Editing a minibinder against a ryegrass protease

The target, ubiquitin-like-specific protease 1A from Lolium perenne (possibly one domain of it): MAAKKKHVMPLWVATKLRGVMCIHDRSVKKIFKCTDENRLDHKEQVMFPVLQDLTPDIKLFNGHYYLIVLNLKVERFEVFDSIMAKGNCGLQKDYRAIIGSIKYMWAENYIESKIKIDKWPIVHIDTPMQKTTYDCGYLMVKFIELWNGRKMLAAINPLEMPIIRKQYTLKWLEWSENIVP

The starting binder, 69 residues long: MSEEEEIKKEFLEKMSKYYRKVFGLPPDTKVTIEDLKELVIIMADKKDDEYQNITKKYVILYILKYFLN

A model of the two together, with the target as the first chain:
């Protein structure tokens, strides 16, 4: 319990936080509810994987993955996006909606906490750029794995993406052989 | 049947269908996990949107649930 400093949210959380009605959603309320078993304010980082819906013309890809981190130790929000600025014009609108909802849910559920996040800045973290339209999810996973709150623990080389995709997909297939009842 | 088992089954069915398509096999051909591992090795560096989109969707879901928490 105390050894887990990094909390990674399920993907559906950011999807719901994008909408203004998330403040009434029972599942979102549960995610943020301050209980002895769910003290988000005791973490060093709370990570929000995001699936952004870009356009209908990208039907085969089902949107774009990027990462929002609430960095409680450094007192900021961090955005990790592997698309060059010219390729993701809607990014700022998207993360502003999600982060606004995070701030609201925090204010509602962590009133007694010394940690107040409403005025924390949003910082774009310098990340490698994707070489293909299908690497964003894998790069996001690498950001989650390697970001320690201050730096990446290892270099991420975009030219190694075919190897990375292969390794993760093979791990999936190996997991499928070892189903635990 | 658990939700996890359904997602796994769905991914394996899609990968098997893609395998049969790529190798021109009948739709009732049995496809093993070893066949799918071979497919992964062959396709990892290919710019095939259909393949890469299938693997991206299901692999990311799995990694987020089981390897990073």
């Amino acid at each position: 319990m105390a050894a887990k400093k990094k909390h990674v949210m399920p993907l559906w959380v950011a999807t719901k936080l994008r909408g203004v009605m998330c403040i009434h959603d029972r599942s979102v309320k549960k995610i943020f509810k301050c209980t002895d078993e769910n003290r988000l304010d005791h973490k060093e980082q709370v990570m929000f994987p995001v699936l952004q819906d870009l356009t209908p013309d990208i039907k085969l890809f089902n949107g774009h993955y990027y990462l929002i981190v609430l960095n409680l130790k450094v007192e900021r929000f961090e955005v990790f996006d592997s698309i060059m600025a010219k390729g993701n014009c809607g990014l700022q609108k998207d993360y502003r909606a999600i982060i606004g909802s995070i701030k609201y849910m925090w204010a509602e559920n962590y009133i007694e906490s010394k940690i107040k996040i409403d005025k924390w800045p949003i910082v774009h973290i310098d990340t490698p750029m994707q070489k293909t339209t299908y690497d964003c999810g894998y790069l996001m996973v690498k950001f989650i794995e390697l970001w320690n709150g201050r730096k990446m623990l290892a270099a991420i080389n975009p030219l190694e993406m075919p190897i990375i995709r292969k390794q993760y997909t093979l791990k999936w297939l190996e997991w499928s052989e070892n189903i635990v009842p | 049947m658990s939700e996890e088992e359904e997602i796994k089954k769905e991914f394996l069915e899609k990968m098997s269908k893609y395998y049969r398509k790529v190798f021109g096999l009948p739709p009732d051909t049995k496809v093993t996990i070893e066949d799918l591992k071979e497919l992964v090795i062959i396709m990892a560096d290919k710019k095939d949107d259909e393949y890469q989109n299938i693997t991206k969707k299901y692999v990311i879901l799995y990694i987020l649930k089981y390897f990073l928490n």

The site is largely helical. Binder helix 1 meets target Trp172, Trp175 and Ile179, helix 2 lies along target Arg165 to Glu177, and helix 3 runs from target Phe61, Tyr65 and Tyr134 past Tyr138 toward Val141 and Ile144. Every structure and binding outcome here is computed, and none is measured. Each candidate is made from, and compared with, the best design so far, called the reference. Edited residues always belong to the binder.

1. What follows from p.Lys47Glu, p.Asp49Asn, p.Tyr62Arg and p.Leu64Met? Lys47 grazes target Tyr134, Asp49 meets target Phe61, Tyr62 rests on target Trp172 and Trp175, and Leu64 on target Pro49 and Met140.

Result: Predicted binding is about unchanged, and the reference stays. Arg62 keeps both tryptophans, plausibly because its flat, charged tip suits aromatic rings. Met64 trades target Met140 for Ile144, while Glu47 and Asn49 make only glancing contact.

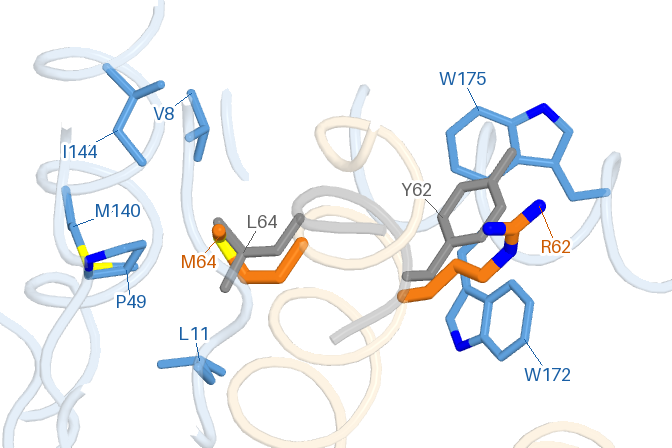
Edits p.Leu64Met and p.Tyr62Arg near target Pro49, Met140, Ile144, Trp172 and Trp175, with old side chains gray, new ones orange and target residues blue. These views use one predicted model apiece and draw its polar contacts as dashes; the discussion ignores those that don't recur across predictions.

2. How do p.Leu36Arg and p.Leu64Ile fare? Leu36, in helix 2, touches target Leu173, and Leu64 touches target Pro49 and Met140.

Result: The predicted effect is strongly negative, with no reliable placement of the binder. Arginine brings charge to a greasy contact, and isoleucine branches close to the helix backbone; either could be responsible.

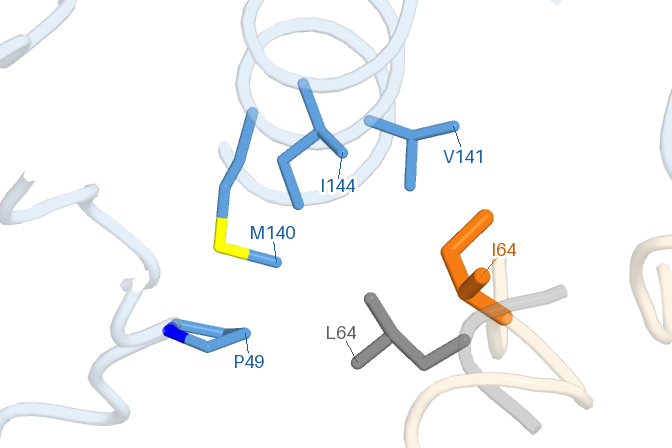
Edit p.Leu64Ile, overlaid on the reference pose, with target Pro49, Met140, Val141 and Ile144.

3. What about p.Lys8Phe with p.Val40Lys? Lys8 lies against target Trp172, Trp175 and Ile179, and Val40 against target Lys166, Thr169 and Leu170.

Result: This candidate is far less likely to bind, by the model, and its position is uncertain. Lys40 may crowd a small site and repel target Lys166, though the rigid Phe8 could also fit poorly.

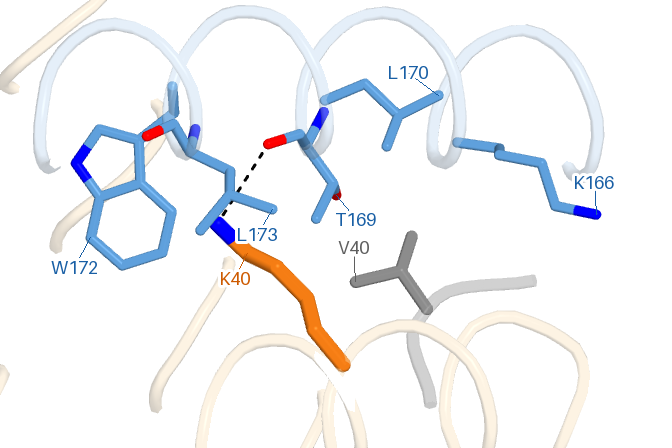
Edit p.Val40Lys with target Lys166, Thr169, Leu170 and Leu173.

4. What do p.Asp45Pro and p.Leu61Asn do? Asp45, in a loop, only brushes target Pro162, as Leu61 in helix 3 does target Leu11.

Result: The modelled interaction gets much weaker, and no convincing complex forms. Such faint contacts do not explain it. Proline may distort the loop, or asparagine may unsettle the binder's own packing.

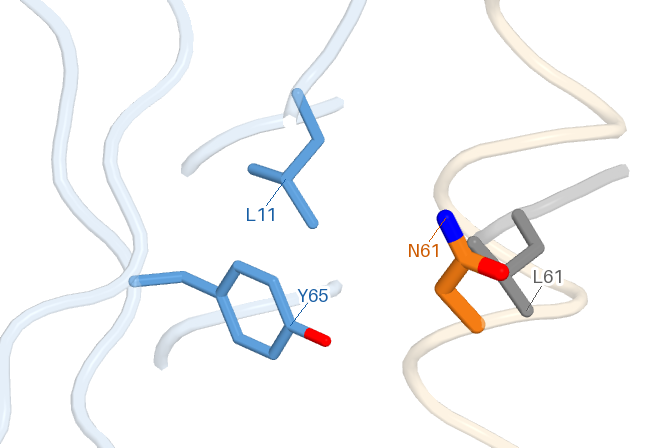
Edit p.Leu61Asn with target Leu11 and Tyr65.

5. Where do p.Lys46Arg and p.Gln52Met lead? Loop residue Lys46 skims target Tyr134, while Gln52 leans on that ring and hydrogen-bonds to target Arg165.

Result: The predicted effect is roughly neutral, so the reference stands. Arg46 finds no lasting partner. Met52 touches both target residues without the hydrogen bond, suggesting that packing can substitute for it.

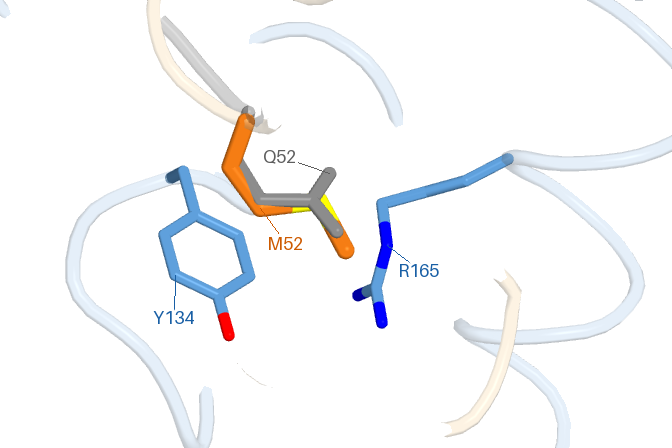
Edit p.Gln52Met with target Tyr134 and Arg165.

6. What comes of p.Lys8Arg, p.Asp49Asn, p.Tyr51Pro and p.Leu68Trp? Lys8 sits by the target's tryptophans and Asp49 by target Phe61. Tyr51 grazes target Thr169, and Leu68 rests on target Val141, Ile144 and Glu145.

Result: The set is computed to be highly unfavorable, leaving no trustworthy pose. Proline within helix 3 and the bulk of Trp68 are plausible causes. Asn49 is less suspect, having been tolerated in candidate 1.

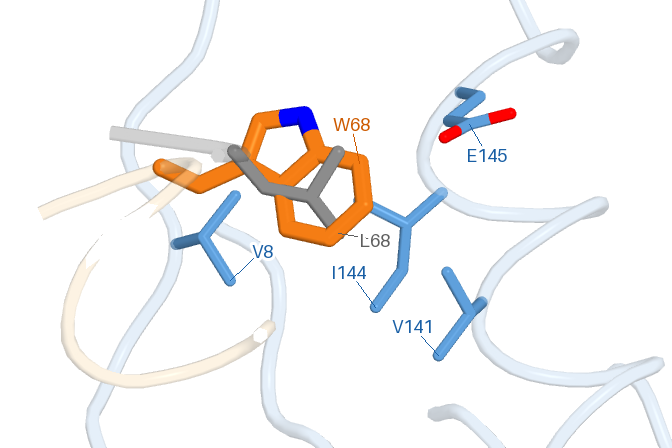
Edit p.Leu68Trp with target Val8, Val141, Ile144 and Glu145.

7. How does the binder take p.Tyr51Ala, p.Tyr58Leu, p.Tyr62Glu and p.Leu68Arg? Tyr51 and Tyr58 lightly touch target Thr169 and Trp172, respectively. Tyr62 covers target Trp172 and Trp175, and Leu68 meets target Val141, Ile144 and Glu145.

Result: It is predicted to bind far worse and cannot be placed with confidence. Glutamate probably suits tryptophan faces less than tyrosine or arginine does, and Arg68 adds charge to a partly nonpolar patch, but the edits cannot be separated.

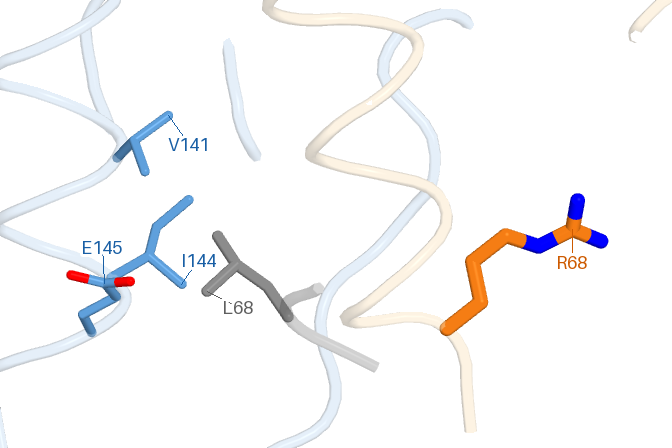
Edit p.Leu68Arg, overlaid on the reference pose, with target Val141, Ile144 and Glu145.

8. What happens with p.Glu34Leu and p.Tyr62Phe? Glu34, in helix 2, sits near the like-charged target Glu177, and Tyr62 lies on target Trp172 and Trp175.

Result: Predicted binding falls sharply, with no settled pose. The old contacts offer little explanation, since one edit removes a repulsion and the other only a hydroxyl. Losing polar groups at exposed positions may matter.

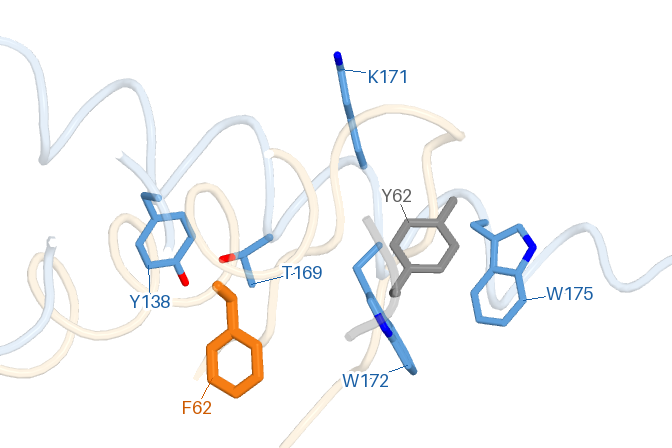
Edit p.Tyr62Phe, overlaid on the reference pose, with target Lys171, Trp172 and Trp175.

9. And p.Leu36Pro with p.Leu64Gln? These leucines again start against target Leu173, and target Pro49 and Met140, respectively.

Result: The model rates binding much less likely and finds no dependable arrangement. Proline may kink helix 2, and glutamine puts an amide on a nonpolar surface. As in candidate 2, both leucines change together, so neither is singled out.

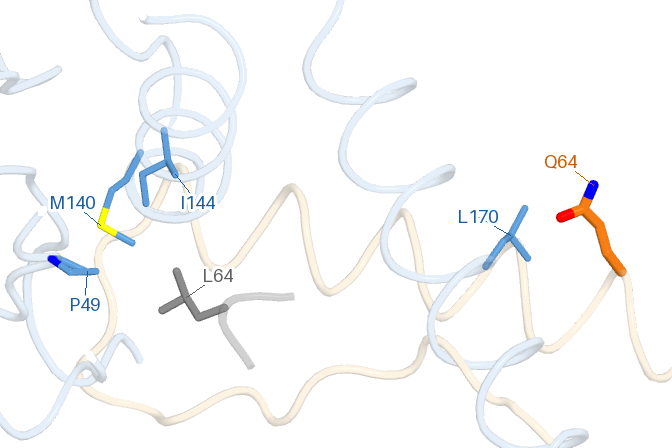
Edit p.Leu64Gln, overlaid on the reference pose, with target Pro49, Met140 and Ile144.

10. What is the effect of p.Lys56Arg and p.Lys57Leu in helix 3? Lys56 hydrogen-bonds to the backbone of target Phe61 and Gly63 and lies against target Tyr65 and Tyr134. Lys57 brushes target Asn62 and Tyr65.

Result: The modelled interaction holds about level, and the reference is kept. Arg56 preserves the backbone bonds but leaves the tyrosines, while Leu57 reaches target Phe61. Gains and losses may cancel.

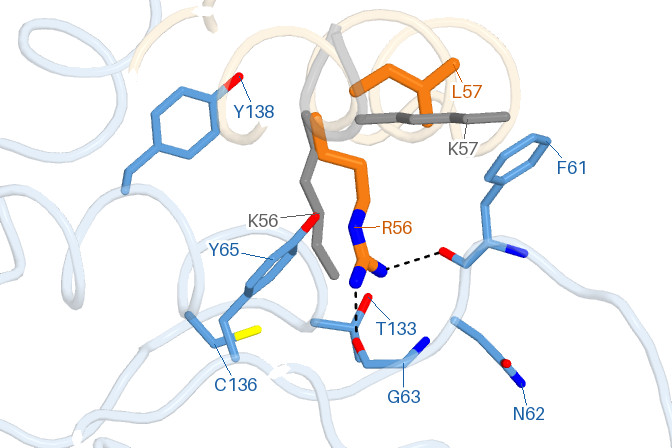
Edits p.Lys56Arg and p.Lys57Leu with target Phe61, Asn62, Gly63 and Tyr65.

11. How do p.Asp45Glu, p.Lys56Tyr, p.Ile60Leu and p.Phe67Ile compare? Asp45 and Phe67 graze target Pro162 and Lys171, respectively. Lys56 bonds to the target's Phe61 loop, and Ile60 touches target Tyr65, Gly137 and Tyr138.

Result: Predicted binding hardly moves, and nothing is carried forward. Tyr56 nestles among target Tyr65, Tyr134 and Tyr138 and hydrogen-bonds to the target's Gly137 backbone, perhaps replacing what lysine offered. The other edited positions keep their partners, but binder Leu64 loses target Pro49.

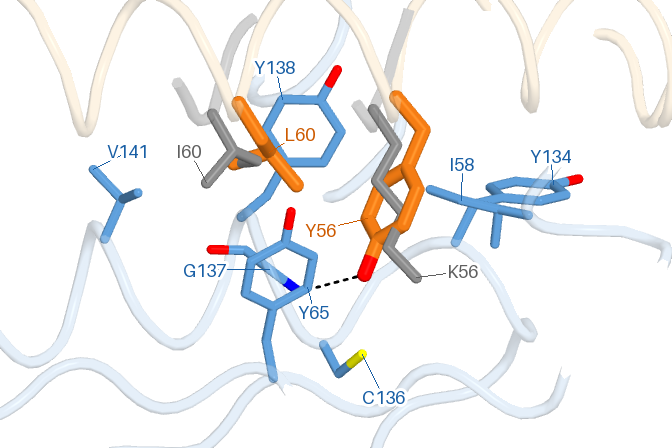
Edits p.Lys56Tyr and p.Ile60Leu with target Tyr65, Tyr134, Gly137 and Tyr138.

12. What do p.Lys37Met, p.Gln52Phe, p.Lys57Thr and p.Tyr66Leu bring? Lys37 crosses target Leu170 and Leu173 and forms a salt bridge with target Glu177. Gln52 meets target Tyr134 and Arg165, Lys57 skims target Asn62 and Tyr65, and Tyr66 rests on target Trp175.

Result: A large negative effect is predicted, and the binder's location is unresolved. Methionine cannot make the salt bridge and leucine offers tryptophan no ring; these are reasonable suspects, though neither is isolated.

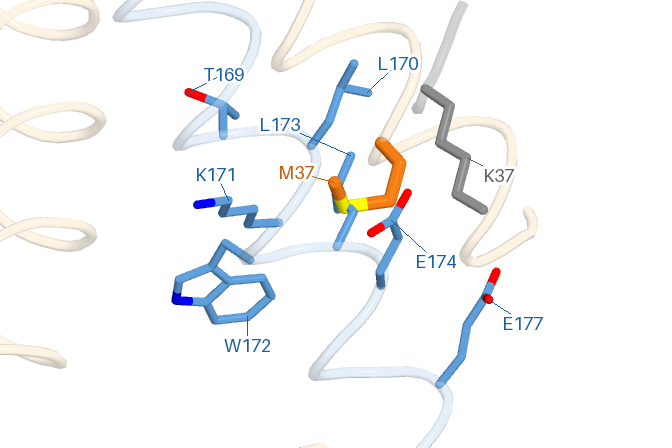
Edit p.Lys37Met, overlaid on the reference pose, with target Leu170, Leu173 and Glu177.

13. What follows from p.Lys8Leu, p.Ile33Tyr, p.Val59Phe and p.Asn69Met? Lys8 touches target Trp172, Trp175 and Ile179, Ile33 target Glu177, and Asn69 target Val8. Val59 sits among target Tyr138, Tyr168, Thr169 and Trp172.

Result: This candidate is about as likely to bind, by the model, and the reference remains. Phe59 keeps the same neighbors, so that site seems to have room. Leu8 shifts to target Ser176, Ile179 and Val180, and Tyr33 bonds to the backbone of target Ser176 and Val180. Met69 has no stable contact, and some packing elsewhere is lost, possibly offsetting the gains.

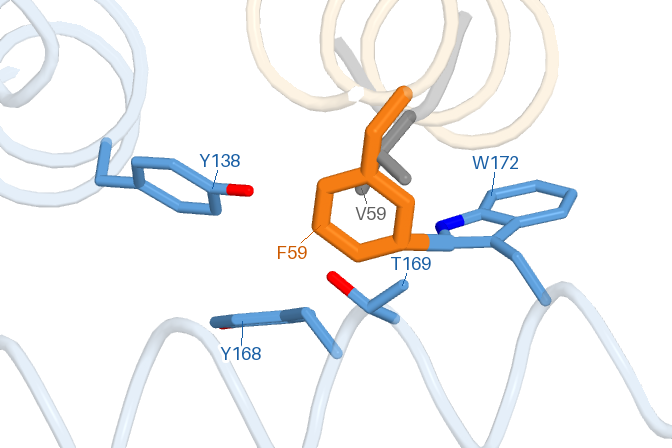
Edit p.Val59Phe with target Tyr138, Tyr168, Thr169 and Trp172.

14. How do p.Lys56Gln and p.Asn69Gln fare? Lys56 bonds to the backbone of target Phe61 and Gly63, beside target Tyr65 and Tyr134. The terminal Asn69 touches target Val8.

Result: The modelled interaction gets much stronger, and this candidate becomes the reference. Gln56 fits against target Tyr65, Tyr134, Gly137 and Tyr138 and hydrogen-bonds to the Gly137 backbone, while Gln69 only grazes target Val8. A slim, neutral amide may suit this pocket. However, Tyr56 made the same contacts without a gain, so contacts alone do not explain the jump, and Gln69 may contribute.

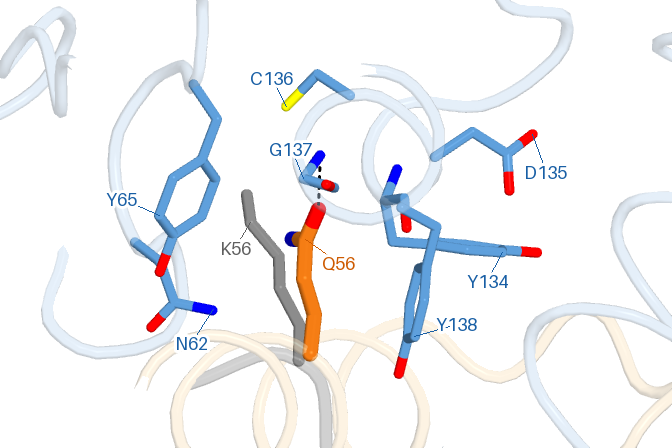
Edit p.Lys56Gln with target Tyr65, Tyr134, Gly137 and Tyr138.

15. What about p.Lys8Leu, p.Phe11Pro, p.Lys47Asp and p.Asp49Leu? In this reference, Lys8 touches target Trp172 and Ser176, bonding to the latter's backbone, and Phe11 touches target Trp172. Lys47 brushes target Tyr134, and Asp49 brushes target Thr133 and Tyr134.

Result: The candidate is predicted to bind better and takes over as the reference. Leu8 spreads across target Trp172, Trp175, Ser176, Ile179 and Val180, and Pro11 stays on Trp172. Binder Glu4 and Glu5 now reach target Ile179, and binder Met15 target Trp172. Asp47 hydrogen-bonds to target Tyr134, and Leu49 rests against it. Fuller coverage of both patches probably helps, although Leu8 brought no net gain in candidate 13.

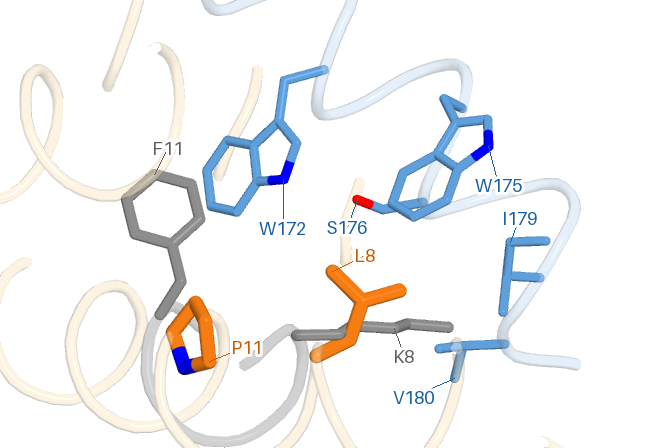
Edits p.Lys8Leu and p.Phe11Pro with target Trp172, Trp175, Ser176, Ile179 and Val180.

16. What do p.Glu34Thr, p.Lys46Glu, p.Gln52Leu and p.Gln56Arg do? Glu34 is near target Glu177, Lys46 skims target Tyr134, and Gln52 touches that ring and bonds to target Arg165. Gln56 lies among the target's tyrosines, bonding to target Gly137 and Tyr138.

Result: The combination is computed to be unfavorable, so the reference holds. Arg56 exchanges its predecessor's bonds for one to the target's Gly63 backbone. Leu52 meets target Phe61 and Tyr134, but both position 52 and binder Ala44 lose their bonds to target Arg165, while Thr34 and Glu46 barely engage. The lost hydrogen bonds may together explain the decline.

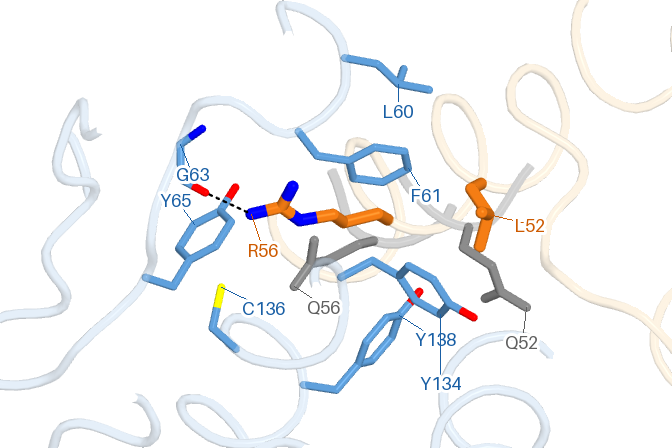
Edits p.Gln56Arg and p.Gln52Leu with target Phe61, Gly63, Tyr65, Tyr134 and Tyr138.

17. Where do p.Glu34Gln and p.Lys57Arg lead? Glu34 faces the like charge of target Glu177, and Lys57 lightly touches target Asn62 and Tyr65.

Result: Predicted binding stays much the same, as does the reference. Gln34 has no regular partner, and Arg57 reaches target Phe61. Neither removing the repulsion nor adding this contact appears to matter much.

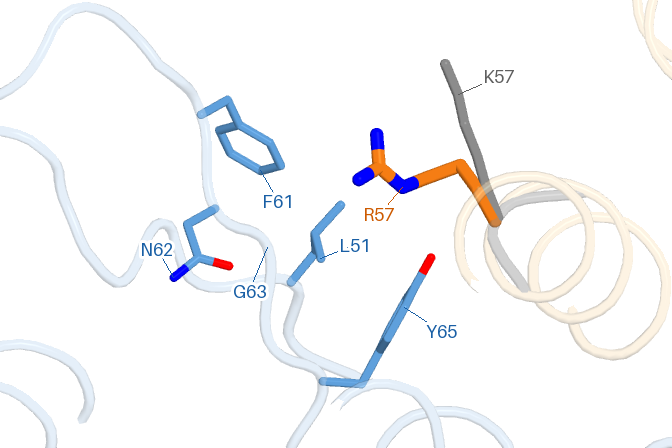
Edit p.Lys57Arg with target Phe61, Asn62 and Tyr65.

The best design is candidate 15, which carries p.Lys56Gln and p.Asn69Gln plus p.Lys8Leu, p.Phe11Pro, p.Lys47Asp and p.Asp49Leu. It is predicted to bind far better than the start, with a confidently modelled interface.

Its sequence: MSEEEEILKEPLEKMSKYYRKVFGLPPDTKVTIEDLKELVIIMADKDDLEYQNITQKYVILYILKYFLQ

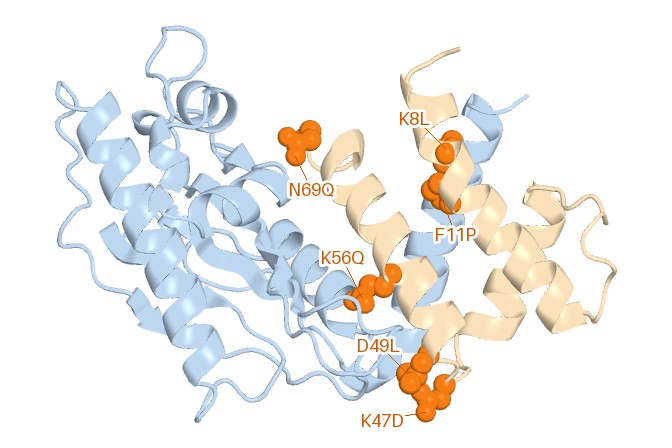
The whole final complex, with the target pale blue, the binder pale orange and side chains that differ from the start as orange spheres.

What does this target want from a binder? The predictions favor covering target Trp172, Trp175 and Ile179 with leucine at binder position 8 and tyrosines at 62 and 66; arginine is also tolerated at 62. Along helix 3, they favor glutamine at 56, bonding to target Gly137 among the tyrosines, and nonpolar side chains at 59, 60, 63, 64 and 68. Around target Tyr134 and Arg165, the favored set is binder Asp47, Leu49 and Gln52, with the backbone of Ala44. In helix 2, it is nonpolar Leu36 and Val40, with Lys37 pairing with target Glu177.

The predictions argue against charge at binder positions 36, 40 and 68, glutamate at 62, arginine in place of Gln56, and proline within helices 2 and 3, although Pro11 is accepted in helix 1. Every candidate combines edits, so these preferences are inferences from groups of changes.